The target is a bacterial protein of glycosyltransferase family 2, and the sequence used here may be just one domain of it.

Target sequence: MTEISVVIITFNEERNIERCLRSVLSVADDIVVVDSFSTDKTEEICSRYPVRFIAHKFEGHIEQKNRAITQAKFPHVLSLDADEELDEQLIKSIAEVKNNWQYDGYYFNRLTNYCGKWIYHCGWYPDKKLRLWDSRKGAWAGENPHDRYDMIPDSTNKYIAGNLNHYSYYSIADHLMQVNKFTDIASRELFKKNKKPSLFDITFRPWWKFVRDYFFRAGFLDGYYGFVICIISAHANFLKYAKLRQMWKMKI

The site is a largely helical stretch near the C-terminus, entered through a short loop. It is rich in aromatic side chains, with lysines and arginines among them. The binder is a 66-residue miniprotein that lays two helices against this stretch.

Starting binder sequence: DDEDDEEEEEIKEDGKELKKEIAETAEWALERAGGDELTAKAIRKMYKIVLKVFEEWMRILLKRNF

This is the structural model for those sequences.
């Protein structure tokens, strides 16, 4: 039976961390939490579980994730965010992998909870995540929010059944706050690349974004919150280009 | 007028790229319909509506009514 280390990075995750830890207890042979000096109950909650809790200053998302891997007891690693949880099927699938580890890495789908609703459409699912792997054969790379685990060439990966539950939004307000933050970042990146927004970007693109997500990606099957998500996602597309246009106007 | 010409060219270029995306999205959705004729008919109808709206929107933007 292959032994695995579960690695998690935390900063002020008192709402989420216990659910995450409980979900891995039956499959983890080692649990490492690397914490960026949380000021809430995160550490207190972790102390109730068989966790190696390690405090370290935050130097970047990718840096902290890779640091957590270096602290792992075993080379086979399951990497989770503090707001994630293995579902029952994924627990069974990982247990089966531990009995007969055959691939370099294993991927599965992440399923997002939005204000209590599981979102299967809107372009949000399926959402393939490579999170269980032989850590000697890869590392975290990229830039937040687009971090990815990069494996060496010719690595083999296998899909396993089950969902990685992701509790990303407890309220519509949380979603809107993230939209404002990310559209600032995205508009600045486009501005640095000298992208000049057209009226097309500000008008038609947001309309198409809504139609694509809500109709073609079947967002209407996610009910009321599917509609909310698709409206806010279209609005985010609008805001990115509107903020970019504002940046260009202010330069004059 | 040089600024208007530059914006018009950007609109035309963005339009070409997005028209391709619209077609690809419709094809993706038809493939996922799995042979269900009612679903496929709805997808094709929506695709035609989107193209009609797209072309009218392009006409309005290129006439500079904003």
């Amino acid at each position: 039976m292959t032994e695995i280390s579960v690695v998690i990075i935390t900063f002020n995750e008192e709402r989420n961390i216990e659910r995450c830890l409980r979900s891995v207890l039956s499959v983890a042979d080692d649990i490492v939490v690397v914490d960026s000096f949380s000021t809430d109950k995160t550490e207190e909650i972790c102390s109730r579980y068989p966790v190696r809790f390690i405090a370290h200053k935050f130097e970047g998302h990718i840096e902290q994730k890779n640091r957590a891997i270096t602290q792992a007891k075993f080379p086979h690693v399951l990497s989770l965010d503090a707001d994630e949880e293995l579902d029952e099927q994924l627990i069974k699938s990982i247990a089966e992998v531990k009995n007969n580890w055959q691939y370099d890495g294993y991927y599965f789908n992440r399923l997002t909870n939005y204000c209590g609703k599981w979102i299967y459409h809107c372009g949000w699912y399926p959402d393939k995540k490579l999170r269980l792997w032989d850590s000697r054969k890869g590392a975290w790379a990229g830039e937040n929010p687009h971090d990815r685990y990069d494996m060496i060439p010719d690595s083999t990966n296998k899909y396993i059944a089950g969902n990685l539950n992701h509790y990303s939004y407890y309220s519509i307000a949380d979603h809107l706050m993230q939209v404002n933050k990310f559209t600032d970042i995205a508009s600045r990146e486009l501005f640095k690349k000298n992208k000049k927004p057209s009226l097309f970007d500000i008008t038609f693109r947001p309309w198409w974004k809504f139609v694509r997500d809500y109709f073609f990606r079947a967002g209407f099957l996610d009910g009321y919150y599917g509609f909310v998500i698709c409206i806010i996602s279209a609005h985010a597309n609008f805001l990115k280009y509107a903020k970019l246009r504002q940046m260009w106007k202010m330069k004059i | 007028d040089d600024e208007d010409d530059e914006e018009e060219e950007e609109i035309k270029e963005d339009g070409k790229e997005l028209k391709k995306e619209i077609a690809e999205t419709a094809e993706w959705a038809l493939e996922r319909a799995g042979g269900d004729e009612l679903t496929a008919k709805a997808i094709r109808k929506m695709y035609k509506i989107v193209l009609k709206v797209f072309e009218e929107w392009m006409r309005i933007l290129l006439k500079r009514n904003f």

All structures and outcomes here come from computation, and no affinity has been measured. Residues numbered 195 and above belong to the target, and those up to 66 to the binder. Each mutant is built on the best design so far, called the parent, and compared with it.

At the start, the binder's first helix runs from the target's loop residues K195, K196 and S198, past F200, R205 and W208, to R212 and R217, making both polar and nonpolar contacts. The second helix returns along a mostly hydrophobic strip that includes the target's F216, W207, F204, F200 and L199.

Annotation for D14→Y: predicted to reduce affinity. In the parent, this first-helix aspartate forms salt bridges with the target's K195 and R205, hydrogen-bonds to S198 and rests against F200, although it lies close to the like-charged D201. Tyrosine keeps the F200 contact, leans on R205 and hydrogen-bonds to D201 and R205, but gives up the salt bridges and the bond to S198. Nearby, the binder's I11 loses F200 and L18 loses W208, while M46 picks up V211 farther away. The ring may be too bulky to sit here without disturbing its neighbours. D14 stays.

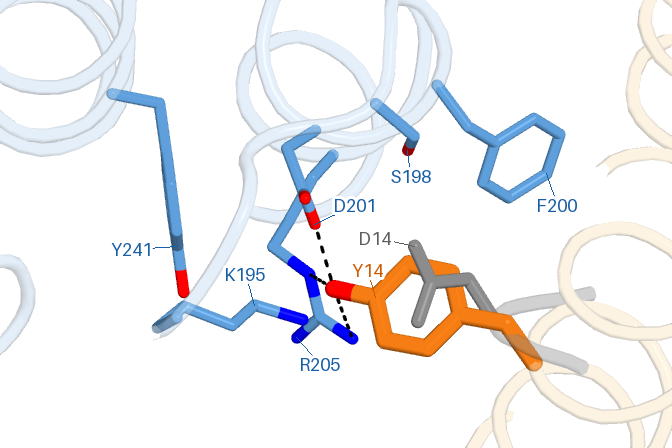
D14→Y with the target's K195, S198, F200, D201, R205 and Y241, showing the old side chain in gray, the new one in orange and target residues in blue. Only one of the repeated predictions is pictured each time, with dashes for its possible hydrogen bonds; the text follows the consensus of the predictions, so the two can differ.

Logged G15→S. Predicted affinity for the target: about the same. Glycine at this first-helix position only grazes the target's F200, and serine does no more. The binder's I11 slips off F200 at no evident cost. The position seems peripheral enough to accept a small side chain without using it, and the parent is unchanged.

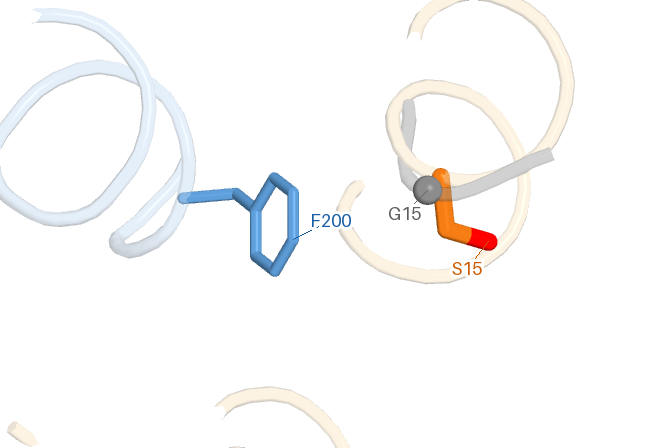
G15→S beside the target's F200.

The consequence of D14→I for complex formation is a predicted loss. Isoleucine retains the contact with the target's F200 but none of aspartate's polar interactions. The binder's L18 trades W208 for R205, and I43 comes away from F216. A branched hydrocarbon offers nothing to the charged and hydroxyl groups of K195, S198, D201 and R205, which probably explains the result. The substitution is dropped.

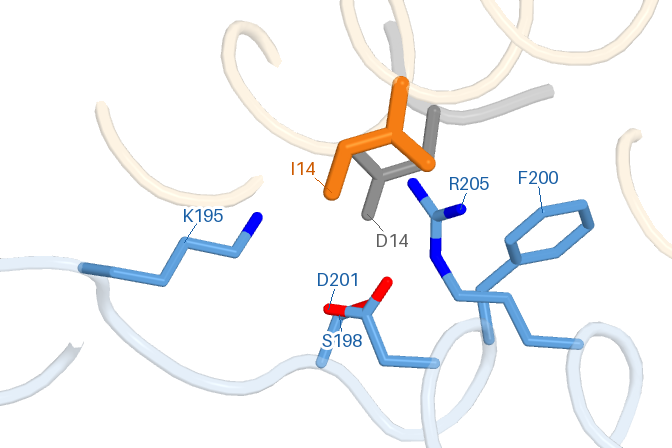
D14→I among the target's K195, S198, F200, D201 and R205.

With L18→E, the predicted affinity of the binder for the target rises. Leucine, a turn along the first helix from position 14, lies against the target's F200, F204 and W208. Glutamate keeps these contacts and also reaches R205, both packing against it and forming a salt bridge. The binder's neighbouring E17 gains a bridge to R205 as well. The likely advantage is that glutamate's methylene groups can cover the aromatic rings while its carboxylate meets the arginine at their edge. This mutant becomes the parent.

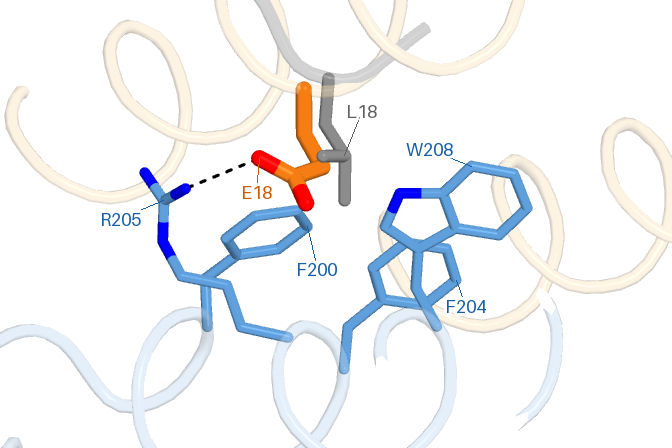
L18→E with the target's F200, F204, R205 and W208.

In comparison to the parent, the binder carrying I43→F shows a loss of predicted affinity. In this parent, the second-helix isoleucine only brushes the target's F216, whereas phenylalanine settles against it. The binder also gains contacts from A29 to F216, M46 to V211 and V53 to F204. At the other end of the interface, however, E7 loses L199, I11 loses F200 and D14 loses its hydrogen bond to S198. The larger ring may shift the whole binder, improving the fit at one end at the expense of the other. I43 is retained.

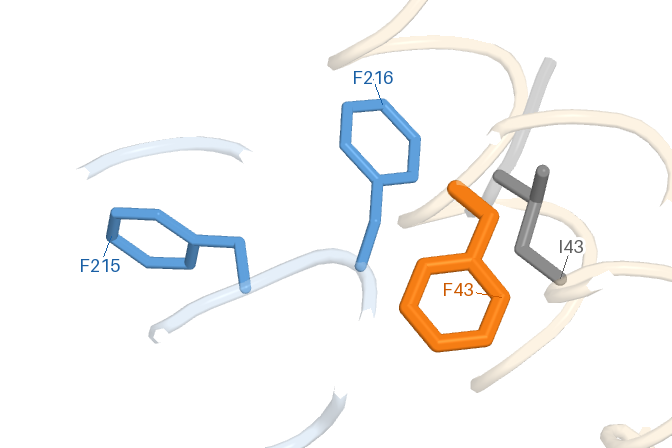
I43→F near the target's F215 and F216.

Annotation for E18→K: predicted to reduce affinity sharply. The parent's glutamate lies across the target's F200, F204 and W208 and pairs with R205. The lysine mutant yields no reliable model of the complex, so its contacts cannot be read. Lysine has a hydrocarbon stem too, but would put a positive charge beside R205. Repulsion would fit the order seen here, with acidic ahead of neutral and basic far behind. E18 stays.

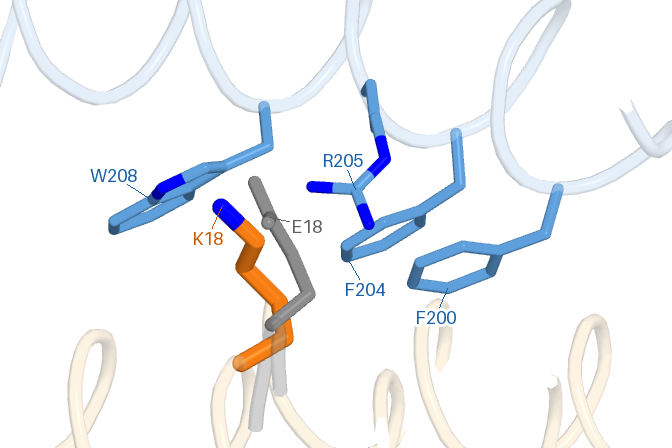
E18→K with the target's F200, F204, R205 and W208.

Logged E21→D. Predicted affinity for the target: improved. Glutamate in the first helix hydrogen-bonds to the target's W208, rests against it and forms a salt bridge with R212. Aspartate keeps the hydrogen bond and the bridge while shedding the packing contact, and the binder's W57 gains contact with W207. A shorter acid may make the same polar interactions with less flexibility to give up, though the contacts alone do not establish this. D21 joins E18 in the new parent.

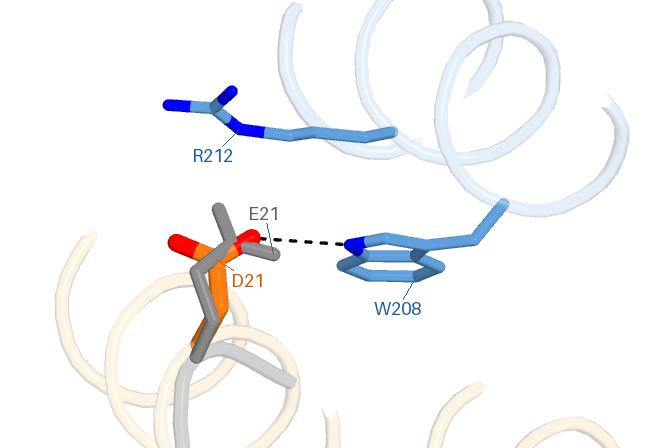
E21→D with the target's W208 and R212.

For D14→S, the predicted consequence for complex formation is little or no difference. Serine gives up aspartate's salt bridges to the target's K195 and R205, its bond to S198 and its packing against R205. It still touches F200 and now hydrogen-bonds to D201 and R205, while the binder's W57 loses W207. Removing the negative charge beside D201 may offset the lost bridges. Tyrosine found the same hydrogen-bond partners yet fared worse than aspartate, which suggests that this position needs to be small as well as polar. The parent keeps D14.

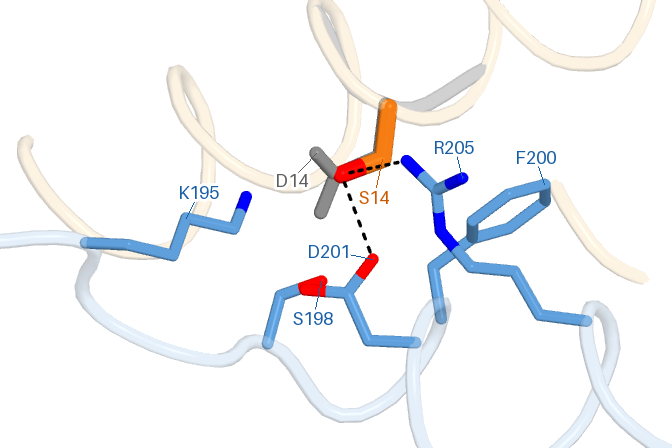
D14→S among the target's K195, S198, F200, D201 and R205.

With V53→Y, the predicted affinity falls steeply. Valine on the second helix sits against the target's W207, and tyrosine does too. Elsewhere the binder's I43 gains F216, but W57 loses W207, E18 no longer packs against R205, and E10 comes off K196. The ring may crowd W207 and displace W57, a turn away, although these changes only partly account for so large a drop. The mutant is set aside.

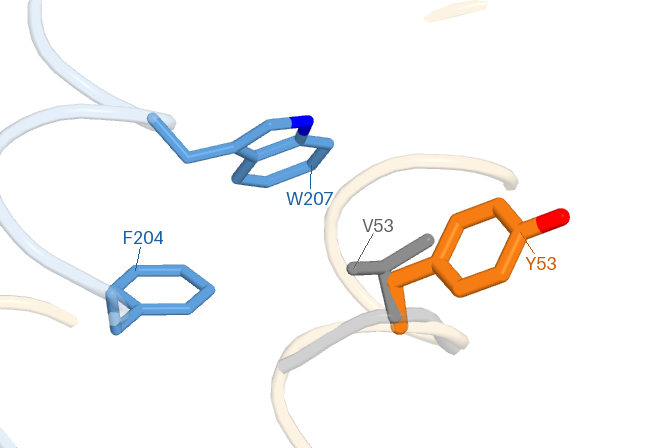
V53→Y beside the target's F204 and W207.

In comparison to the parent, the binder carrying L61→V shows essentially no change in predicted affinity. Late in the second helix, leucine covers the target's L199 and F200, and the smaller valine reaches both. The binder's I11 moves from F200 to S198 and I43 gains F216, while E6 and E10 let go of K196. This hydrophobic patch appears tolerant of a modest change in size. L61 remains in the parent.

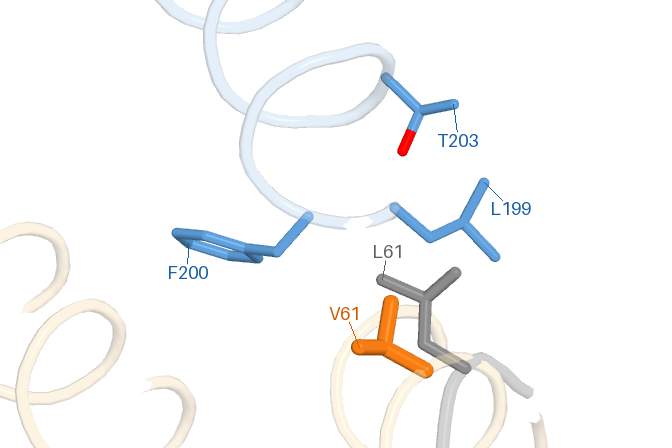
L61→V with the target's L199, F200 and T203.

Annotation for A42→G: predicted to reduce affinity. Neither alanine nor glycine at this second-helix position makes a lasting contact with the target, and no other contact changes, so the interface does not explain the loss. Glycine favors helices much less than alanine does, and may loosen the helix that presents the binder's M46 and V50. A42 is kept.

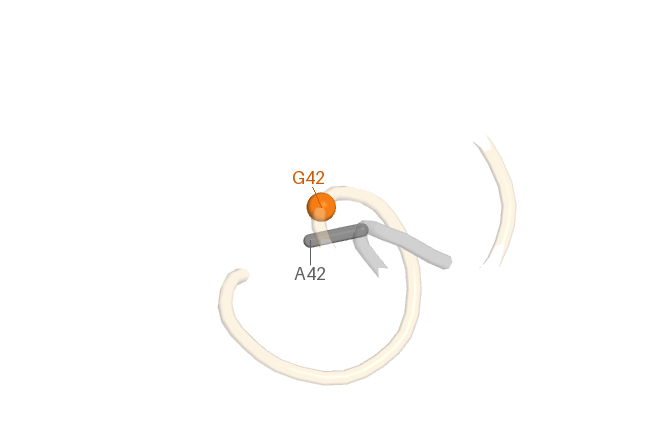
A42→G, with no target residue close enough to be drawn.

Logged V53→D. Predicted affinity for the target: much worse. Valine's contact with the target's W207 is nonpolar, and with aspartate in its place no dependable bound arrangement emerges. A carboxylate here would probably be partly shielded from water with no positive partner, unlike the binder's E18 and D21, which each have an arginine within reach. The substitution is not carried forward.

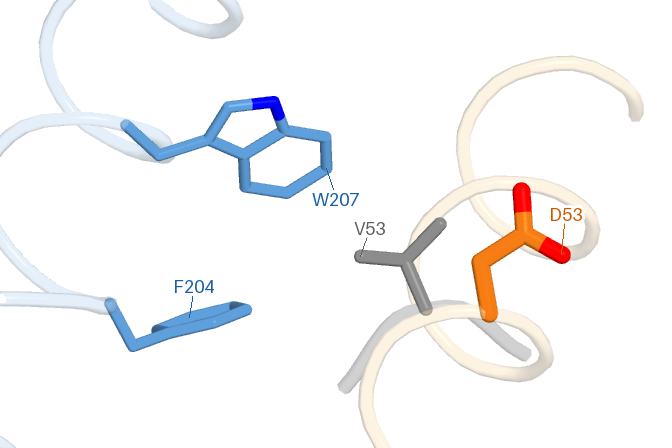
V53→D laid onto the parent's pose, with the target's F204 and W207.

The consequence of V53→I for complex formation is a predicted gain. Isoleucine lies against the target's W207 just as valine does, and the only other change is that the binder's E6 loses its salt bridge to K196. No new partner accounts for the improvement. The extra carbon plausibly fills the space against the indole ring more snugly, without tyrosine's bulk or aspartate's charge. The parent now carries E18, D21 and I53.

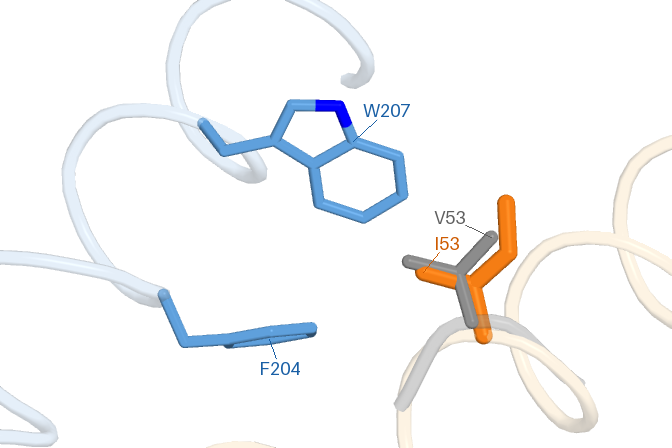
V53→I beside the target's F204 and W207.

With E10→L, the predicted affinity stays about where it was. In this parent, the glutamate early in the first helix leans on the target's K196, and leucine takes over that contact. The binder's E6 recovers its bridge to K196, and F66 touches T203. An acid seems unnecessary at position 10, perhaps because either side chain can rest on the lysine's hydrocarbon stem. The parent keeps E10.

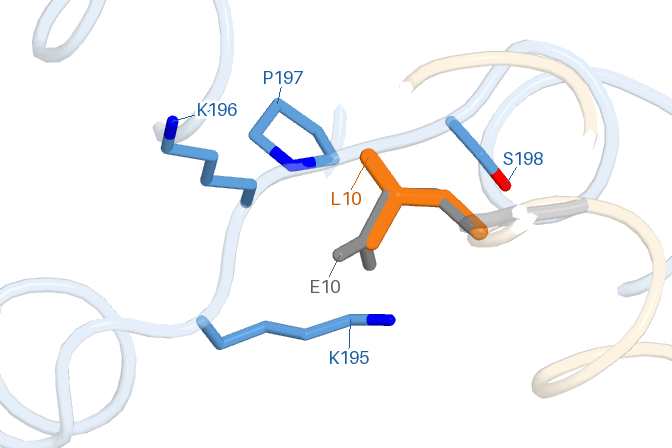
E10→L beside the target's K195, K196, P197 and S198.

In comparison to the parent, the binder carrying T25→Y shows a large loss of predicted affinity. Threonine on the first helix nestles among the target's W208, R212 and F216. The tyrosine mutant cannot be placed on the target with confidence. A small residue surrounded by such large ones probably has no room to grow into an aromatic ring. T25 stays.

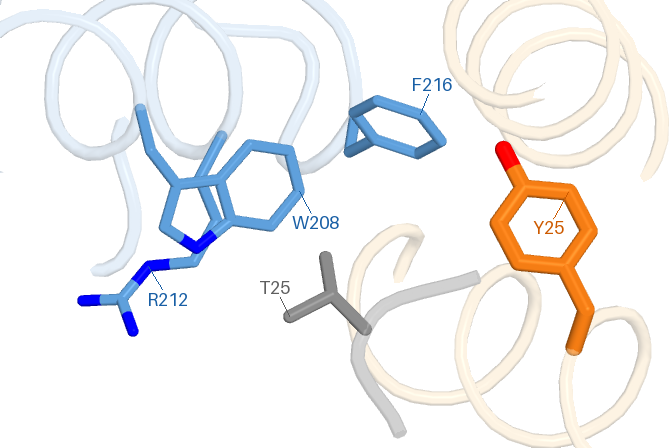
T25→Y laid onto the parent's pose, with the target's W208, R212 and F216.

Annotation for L61→K: predicted to reduce affinity greatly. Leucine covers the target's L199 and F200, whereas the lysine mutant gives no trustworthy model of the complex. Since valine is tolerated here, the likely problem is a charged group on a hydrophobic patch, more than the loss of leucine's exact shape. The parent is unchanged.

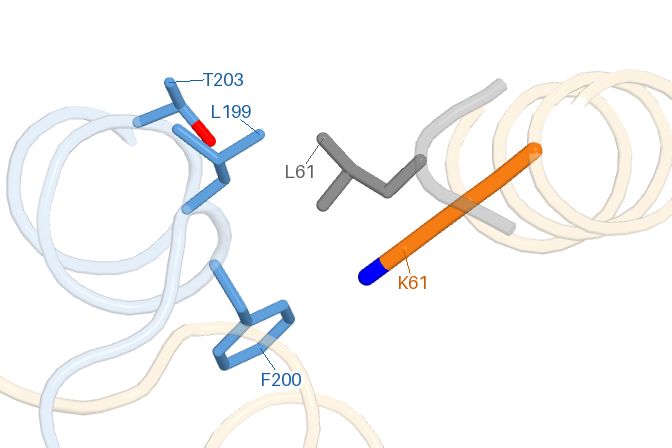
L61→K laid onto the parent's pose, with the target's L199, F200 and T203.

Logged D5→K, D14→S, T39→I and N65→F together. Predicted affinity for the target: improved. Position 5 in the first helix and positions 39 and 65 in the second have no persistent target contact before or after. At position 14, serine exchanges aspartate's salt bridges and its bond to the target's S198 for hydrogen bonds to K195, D201 and R205. It keeps F200, no longer packs against R205, and removes the like charge beside D201. The binder's E6 regains its bridge to K196. D14→S alone was neutral in an earlier parent, so the gain cannot be assigned to it or to any other single substitution. The whole set passes into the new parent.

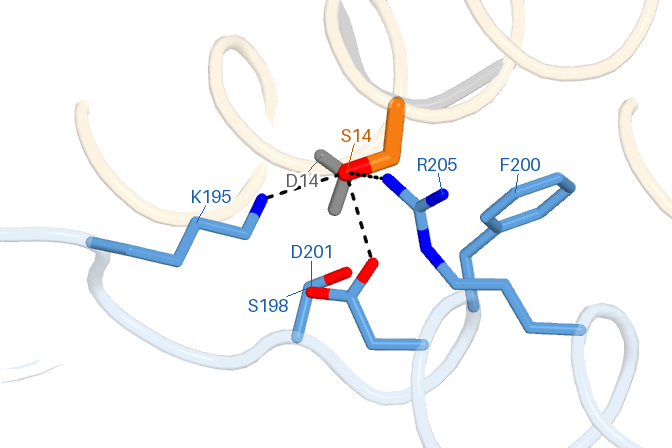
D14→S in the combined mutant, with the target's K195, S198, F200, D201 and R205.

For E6→K, E17→L, I22→S and M58→R together, the predicted consequence for complex formation is a heavy loss. In the parent, E6 and E17 form salt bridges with the target's K196 and R205, I22 lies against F204 and W208, and M58 on the second helix covers F200. No credible bound structure is obtained for the mutant. Each substitution could do harm: lysine faces another lysine, leucine cannot pair with arginine, serine leaves aromatic surface uncovered, and arginine brings charge to a phenylalanine. Their shares cannot be separated, and none is kept.

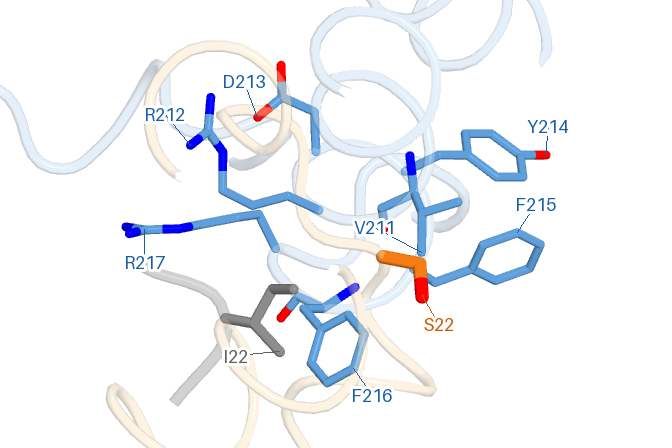
I22→S in the combined mutant, laid onto the parent's pose, with the target's V211 through R217.

The best design overall carries D5→K, D14→S, L18→E, E21→D, T39→I, V53→I and N65→F. Its interface is modelled with confidence, and it is predicted to bind far better than the starting design.

Final binder sequence: DDEDKEEEEEIKESGKEEKKDIAETAEWALERAGGDELIAKAIRKMYKIVLKIFEEWMRILLKRFF

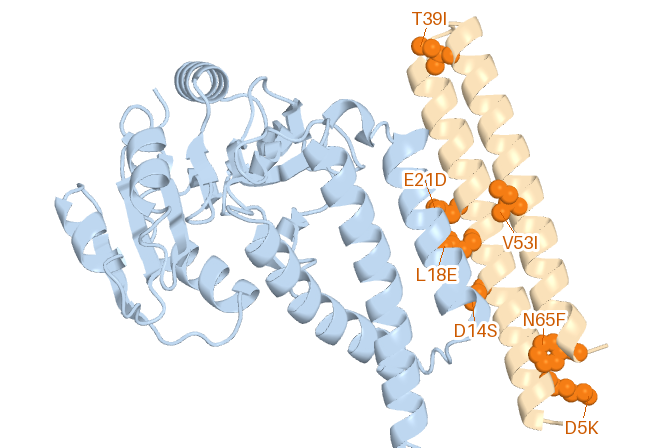
The whole final complex, with the target in pale blue, the binder in pale orange and the side chains that differ from the start as orange spheres.

For this target, the predictions favor a binder that covers the aromatic face with well-fitted nonpolar side chains and places acids where the arginines border it. On the first helix, that means glutamate at 18, which lies on the target's F200 and F204 and shares R205 with the binder's E17, and aspartate at 21 for W208 and R212. Position 14 suits a small polar residue, aspartate or serine, and position 25 is best left small. On the second helix, isoleucine is the preferred residue tried at 53, against W207, and either leucine or valine serves at 61, against L199 and F200. The binder's I22, M46, V50, F54, W57 and M58 supply much of the remaining hydrophobic cover, though none is tested alone. Positions 10 and 15 show some latitude.

The predictions disfavor positive charge at 18, an acid at 53, lysine at 61 and a purely nonpolar side chain such as isoleucine at 14. They also argue against aromatic rings at 14, 25, 43 and 53, even where a ring adds contacts, and against glycine at 42, although that position lies away from the target.